The target is a DUF59 domain-containing protein from Phnomibacter, and the sequence used here may be just one domain of it.

Target sequence: MYAITTNRPDYCAQAVEQLYSVLDPEMGVSVIDLGLIEQIDVDVAAQKIYCRMTLTTAFCPLGEAITNRVQQALQETFPNFSAAVTLDFDSRWTPDRISETGKSILDR

The starting design is a 79-residue minibinder: SRFAEVFERYLDRLLEYVPPEYRDAVREEAREAARHLPGRSKARILVRLIRAILRQVGVPIDEEVERILEEMLREMRAA

Backbone model:
């Protein structure tokens, strides 16, 4: 699994469990297995979750749909928190981020 | 290498369907993907990424483009 930067490993692990069900619609592989999630930070006092993510290509006109599904999964995981998801393409995605499970699914 | 020659030949054919303003960027992105997916054992993953890139720049994946992608996969796996 691609390493996710976090200030709260406990909250991050819980988020990751739910994010395995959020699939990239083109690839049919989860945002976790594709290595799209870069950072999950939690402010418990403010009850806010910040997620920074990327996409497999910077050309994606449907990136809003994927980020909305990530935000929804975080909201459902932490119903008392507000979740903000940011797309960031400065860190260039490469196929090296894909997990072995993700590669197995794509190779089918 | 034969693998690289097959990849570049089919990429050139696919780029004909890409709007001219995106061709250099699509070529660079496809080549970057190929650098991280070396060899014929990763050909299916590479072709799926190229398909995704084409869709993202608005190339319809019709029967003709799909046929080129299938030929590309077959030839790269045979290289």
């Amino acid at each position: 699994m691609y390493a996710i930067t976090t200030n709260r490993p406990d909250y991050c692990a819980q988020a990751v469990e739910q994010l395995y069900s959020v699939l990239d619609p083109e690839m049919g592989v989860s945002v976790i297995d594709l290595g799209l999630i870069e950072q999950i930070d939690v402010d418990v006092a403010a009850q806010k979750i910040y997620c920074r993510m990327t996409l497999t290509t910077a050309f994606c006109p449907l990136g809003e749909a994927i980020t909305n599904r990530v935000q929804q999964a975080l909201q459902e995981t932490f119903p008392n928190f507000s979740a903000a998801v940011t797309l960031d393409f400065d860190s260039r995605w490469t196929p090296d981020r894909i997990s072995e499970t993700g590669k197995s699914i794509l190779d089918r | 290498s034969r693998f690289a020659e097959v990849f570049e030949r089919y990429l050139d054919r696919l780029l004909e369907y890409v709007p001219p303003e995106y061709r250099d960027a699509v070529r660079e992105e496809a080549r970057e993907a190929a650098r991280h997916l070396p060899g014929r054992s990763k050909a299916r993953i590479l072709v799926r990424l190229i398909r995704a890139i084409l869709r993202q720049v608005g190339v319809p994946i019709d029967e003709e483009v799909e046929r080129i992608l299938e030929e590309m996969l077959r030839e790269m796996r045979a290289a």

The site takes in the target's loop residues E26, M27, T56, T57, F59 to P61, R92 to T94 and R108, along with helical residues from P95 to D107. The binder faces it with helices 2 and 3 and the loop between them. All structures here are predictions, and each effect on binding is judged from a model's view of the interface, not measured.

The first design makes L37→Y in the binder's loop and R44→K in helix 3, and predicted binding is greatly reduced. L37 lay against the target's P95 and R44 against its D107, but the variant cannot be placed reliably. Lysine keeps the positive charge, so the bulkier tyrosine is the likelier problem.

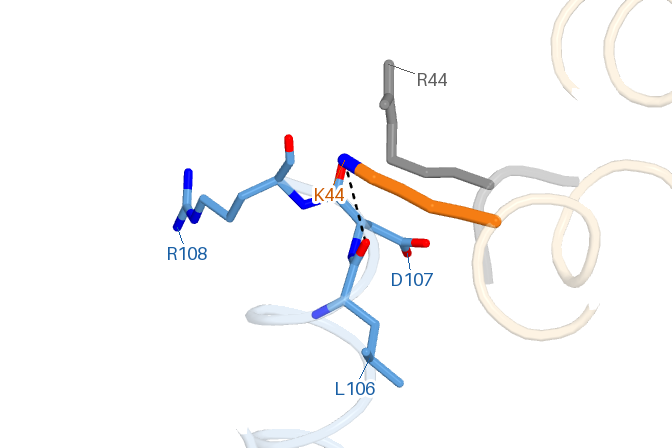
R44→K near the target's L106, D107 and R108, with the old side chain gray, the new one orange and target residues blue. The close-ups each come from a single predicted structure, whose polar contacts are dashed; the text goes by what most predictions agree on, which may be fewer bonds.

With A33→K in helix 2 and L49→K in helix 3, predicted affinity is far lower. A33 only grazed the target's P95, while L49 nestled among its M27, W93 and P95. No dependable arrangement emerges, perhaps because burying a charge in this hydrophobic patch is costly.

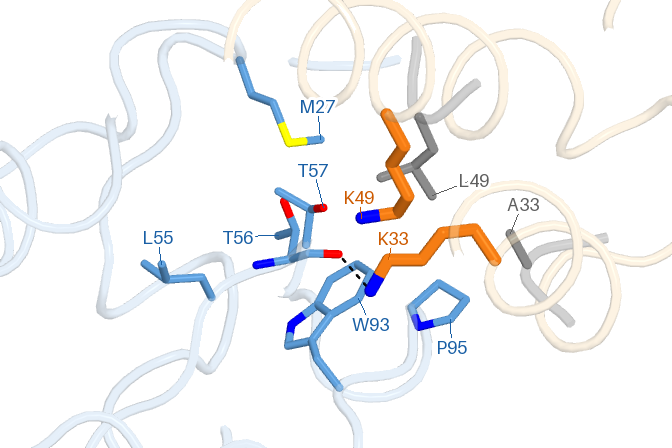
L49→K and A33→K with the target's M27, W93 and P95.

Pairing R44→Y with A52→Q, both in helix 3, is predicted to diminish binding sharply. The tyrosine keeps the contact with the target's D107, adds L106 and hydrogen-bonds to the K103 backbone. The glutamine extends beyond the target's E26 to touch T57 and hydrogen-bond to T56. These added contacts do not explain the loss, though removing a positive charge beside D107 may contribute.

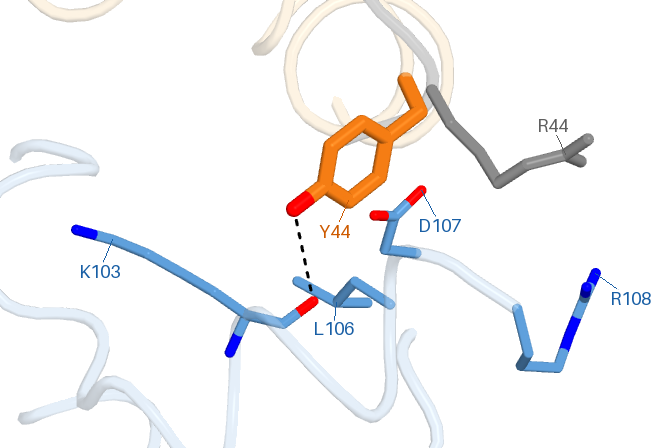
R44→Y with the target's K103, L106, D107 and R108.

E32→L in helix 2, together with I53→Q in helix 3, improves predicted binding. Where glutamate hardly reached the target's T94, leucine rests on both T94 and R92, plausibly against the nonpolar parts of their side chains. The binder's position 53 trades the target's F59 for T57, a more polar neighbor that may suit glutamine. Either change could be responsible, and both are carried forward.

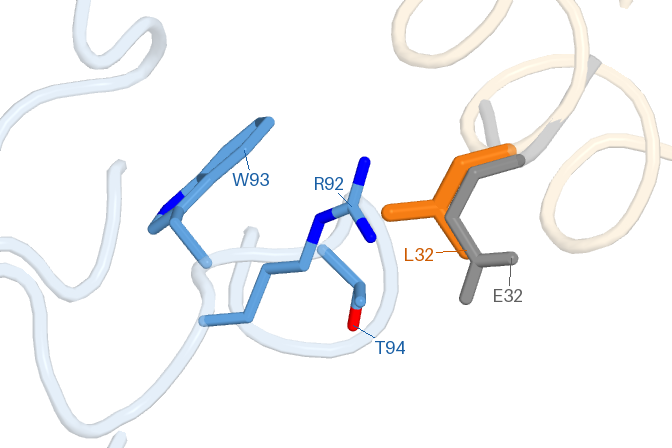
E32→L with the target's R92, W93 and T94.

Predicted binding is essentially unchanged by R44→K with Q56→N in helix 3. Lysine keeps arginine's contacts with the target's D107 and R108 and adds a hydrogen bond to the R108 backbone. Asparagine gives up glutamine's hydrogen bond to the target's T57 but gains contact with F59 and P61, while the binder's E29 now bonds to T57. The gains and losses may cancel, and the best design so far stands.

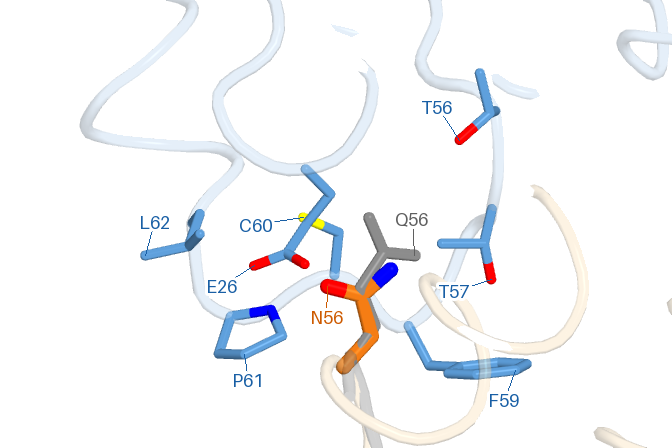
Q56→N with the target's T57, F59, C60 and P61.

Predicted affinity decreases with E28→D in helix 2 and R48→I in helix 3. E28 only brushed the target's R92, and aspartate makes no lasting contact. R48 hydrogen-bonded to the backbone of the target's M27 and L106, whereas isoleucine can only lean on those residues. The lost bonds are one possible cause.

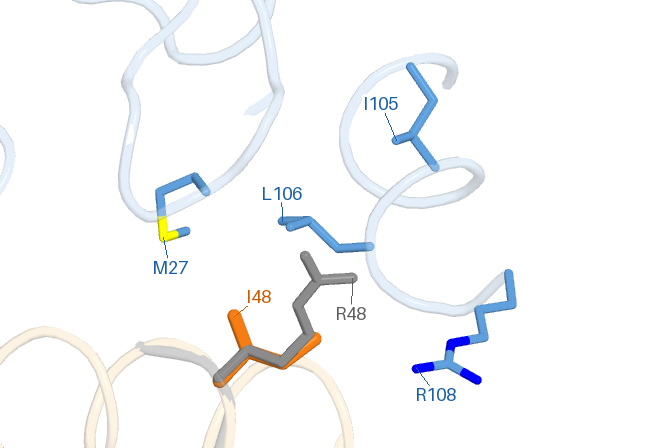
R48→I with the target's M27, I105, L106 and R108.

The combination of L32→E and L37→W is computed to be strongly unfavorable. It removes the leucine lying on the target's R92 and T94 and puts a large ring where L37 met P95. The variant has no reliable placement. Since the starting design tolerated E32, crowding by tryptophan is a reasonable suspicion.

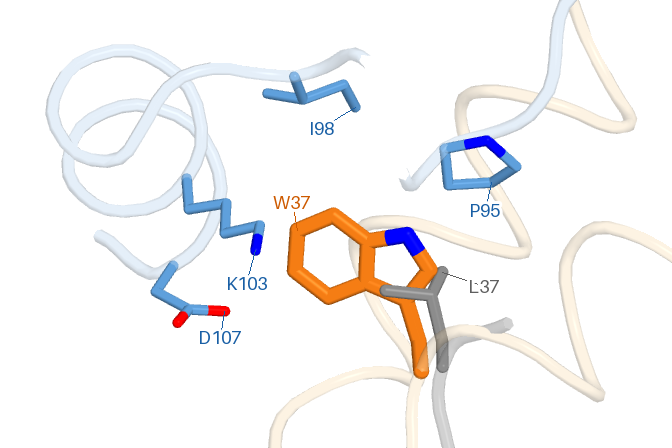
L37→W with the target's P95, I98, K103 and D107.

A33→N with R48→V leaves predicted affinity about the same, and neither is kept. Asparagine makes fuller contact with the target's P95 than alanine did. Valine touches the target's M27 but loses both of arginine's backbone hydrogen bonds. Those bonds therefore seem dispensable, unless N33 compensates, so they may not fully explain the R48→I result.

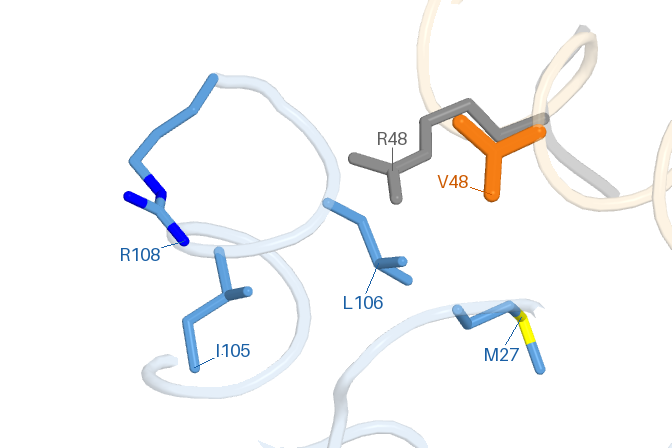
R48→V with the target's M27, I105, L106 and R108.

Predicted binding is reduced by E29→Q in helix 2 with L37→F. Glutamine exchanges glutamate's packing on the target's T57 and F59 for a hydrogen bond to the T56 backbone. Phenylalanine keeps the target's P95 and reaches K103. Some contacts appear elsewhere, including the binder's Y22 on F59, but its L49 comes away from W93 and P95. The ring may be prying that hydrophobic patch apart.

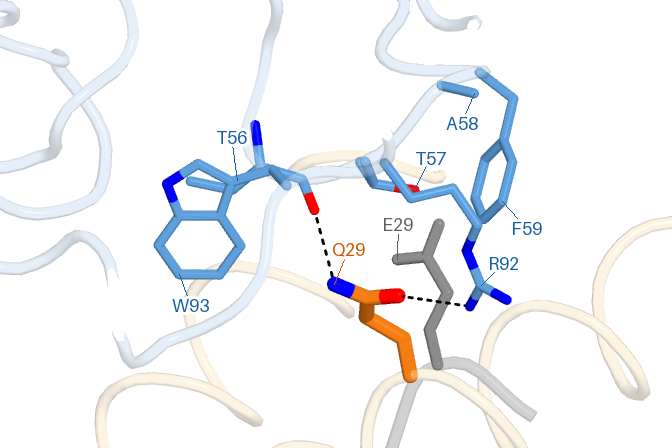
E29→Q with the target's T56, T57, F59 and R92.

When A25→S in helix 2 accompanies A52→I, predicted affinity is lower. Serine touches the target's F59 as alanine did, and isoleucine turns a glancing contact with its E26 and M27 into real packing. The binder's Q56 also gains the target's P61. The contacts leave the drop unexplained, although a hydroxyl may be a poor partner for F59, or isoleucine slightly too large.

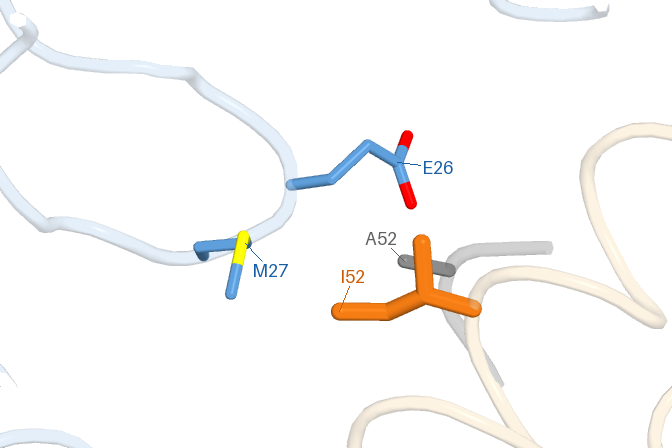
A52→I with the target's E26 and M27.

E29→R plus L32→F lowers predicted affinity steeply. E29 lay on the target's T57 and F59, and L32 on its R92 and T94, but where the replacements sit is uncertain. Reversing a charge near R92 and enlarging the neighboring side chain could each disturb helix 2.

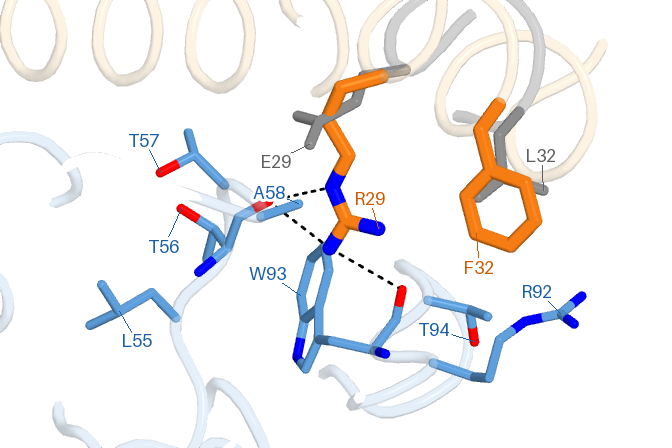
E29→R and L32→F with the target's T57, R92 and T94.

E29→R with H36→Y, also in helix 2, is predicted to diminish binding greatly. Arginine leaves the target's F59, touches T57 and A58 and hydrogen-bonds to the T56 backbone, but it brings a positive charge close to R92. Tyrosine keeps histidine's packing on the target's T94, P95 and D96 without its hydrogen bond to D96. Repulsion from R92 would fit both designs containing R29, though the lost bond may matter too.

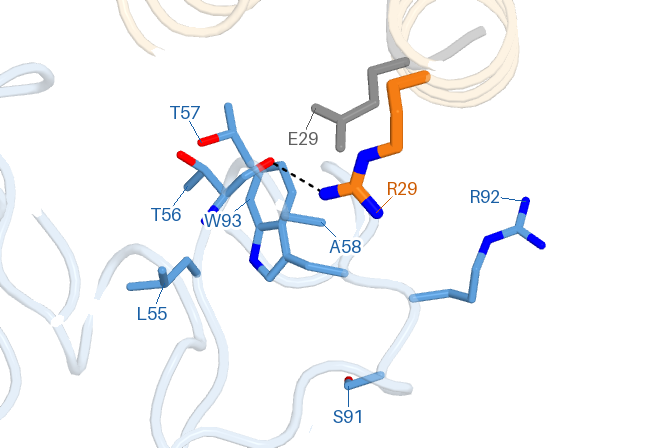
E29→R with the target's T56, T57, A58 and R92.

With A52→V and V57→A in helix 3, predicted affinity increases. Valine settles against the target's E26 and M27, which alanine scarcely reached, and the binder's smaller A57 still meets the target's F59. Isoleucine at 52 made the same contacts in a less favorable design, so valine may be a closer fit, or the extra room at 57 may be what helps. Both changes join the best design so far.

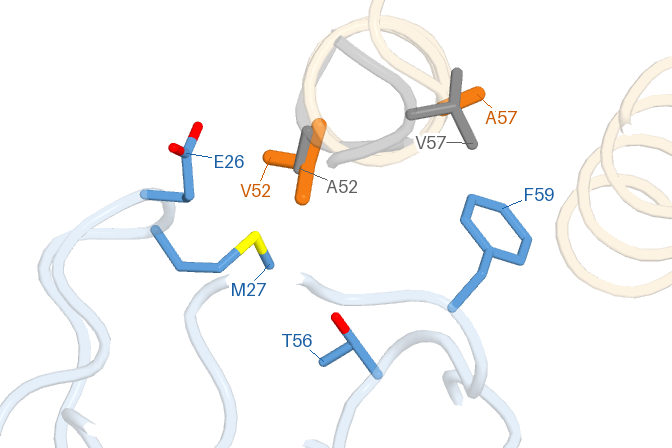
A52→V and V57→A with the target's E26, M27 and F59.

E28→D with Q56→D is predicted to boost binding. Position 28 remains at the fringe of the target's R92. The binder's D56 keeps glutamine's contacts with the target's F59 and C60, adds P61 and hydrogen-bonds to T57, while its E29 lets go of T57 and the A58 backbone. A short hydrogen-bond acceptor seems to suit this loop, making D56 the likelier contributor, though it is not tested alone. Both changes are kept.

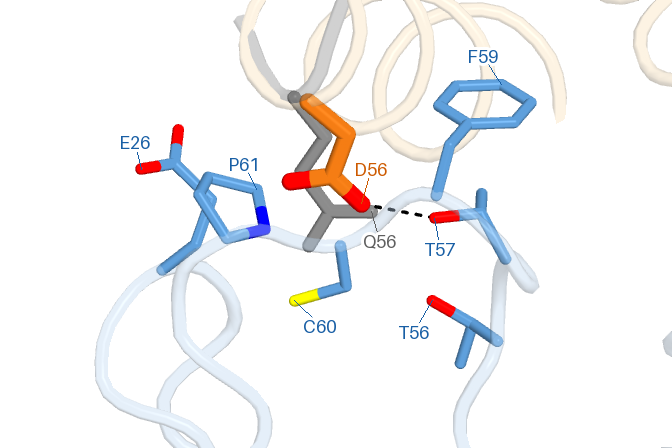
Q56→D with the target's T57, F59, C60 and P61.

Predicted binding is much reduced by H36→L with Q53→V. H36 covered the target's T94 to D96 and hydrogen-bonded to D96, and Q53 rested on its T57. The variant cannot be positioned with confidence. Like tyrosine before it, leucine may miss the polar link to D96.

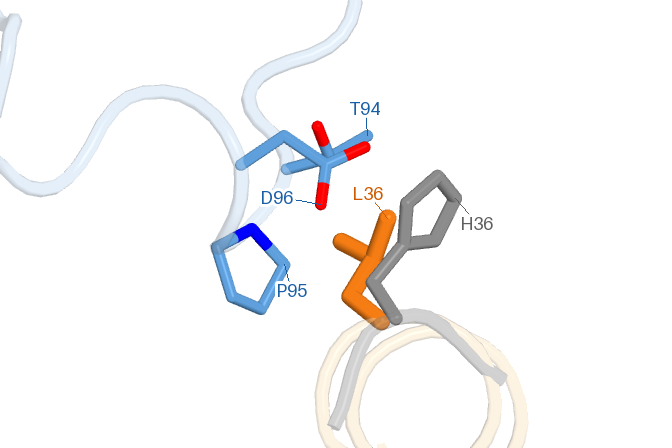
H36→L, with the variant laid onto the earlier design's pose, beside the target's T94, P95 and D96.

I45→T and D56→V, both in helix 3, are together computed to be highly unfavorable. Threonine keeps the target's L106 and hydrogen-bonds to D107, but loses isoleucine's contact with K103. Valine stays on the target's loop without the T57 hydrogen bond or the P61 contact. The binder's E29 shifts to bond with T57 and loses its salt bridge to R92, and its Q53 leaves T57. A new salt bridge from the binder's K42 to D107 apparently cannot make up for all this.

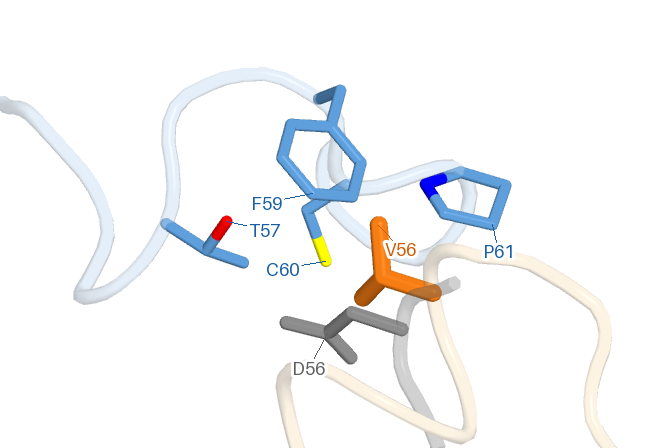
D56→V with the target's T57, F59, C60 and P61.

For Q53→M with D56→E, predicted affinity is lower. Methionine adds the target's F59 to the existing T57 contact, and the binder's E29 regains T57 and the A58 backbone. Glutamate keeps aspartate's charge but loses the hydrogen bond to T57 and the contact with P61, which suggests that length matters here.

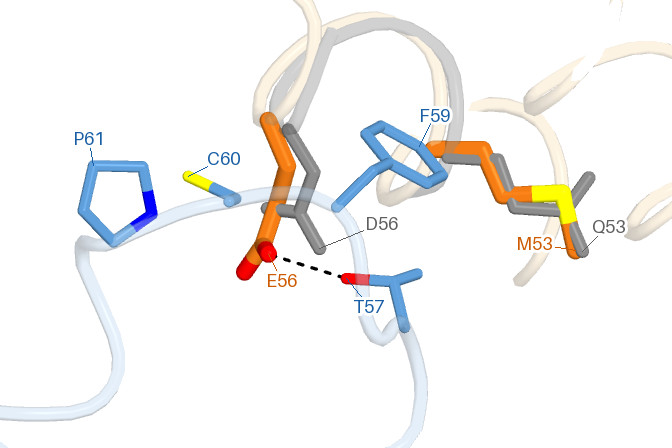
D56→E and Q53→M with the target's T57, F59, C60 and P61.

The best design overall carries E28→D, E32→L, A52→V, I53→Q, Q56→D and V57→A. Its interface is modelled with confidence, and its predicted binding is greatly improved over the start.

Final sequence: SRFAEVFERYLDRLLEYVPPEYRDAVRDEARLAARHLPGRSKARILVRLIRVQLRDAGVPIDEEVERILEEMLREMRAA

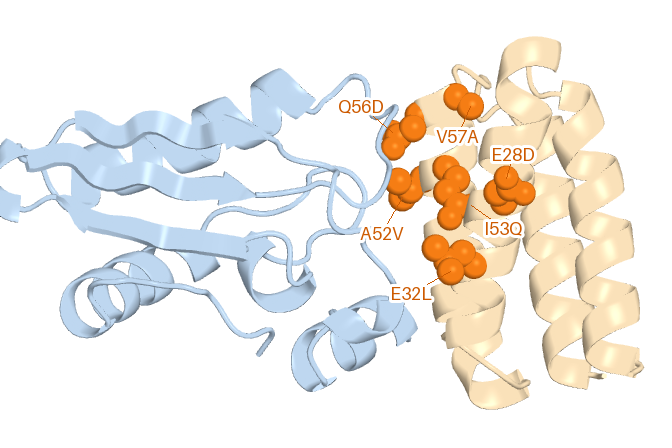
The whole final complex, with the target pale blue, the binder pale orange and the side chains that differ from the start as orange spheres.

The predictions favor moderately sized hydrophobic side chains across this site, though changes came in pairs and single-position preferences are inferences. On the binder, that means L32 on the target's R92 and T94, L37 and L49 around P95 and W93, I45 on K103 and L106, V52 on E26 and M27, and the small A25, V26 and A57 around F59. Among polar residues, they favor E29 paired with the target's R92, H36 with D96, R55 with E26, Q53 and the short D56 at T57, and arginine or lysine at 44 beside D107. R48 bonds to the target's backbone but may be replaceable. The predictions argue against aromatic rings at binder position 37, positive charge at 29 or 49, losing the histidine at 36, and valine or glutamate in place of D56. More contacts alone do not reliably raise predicted affinity.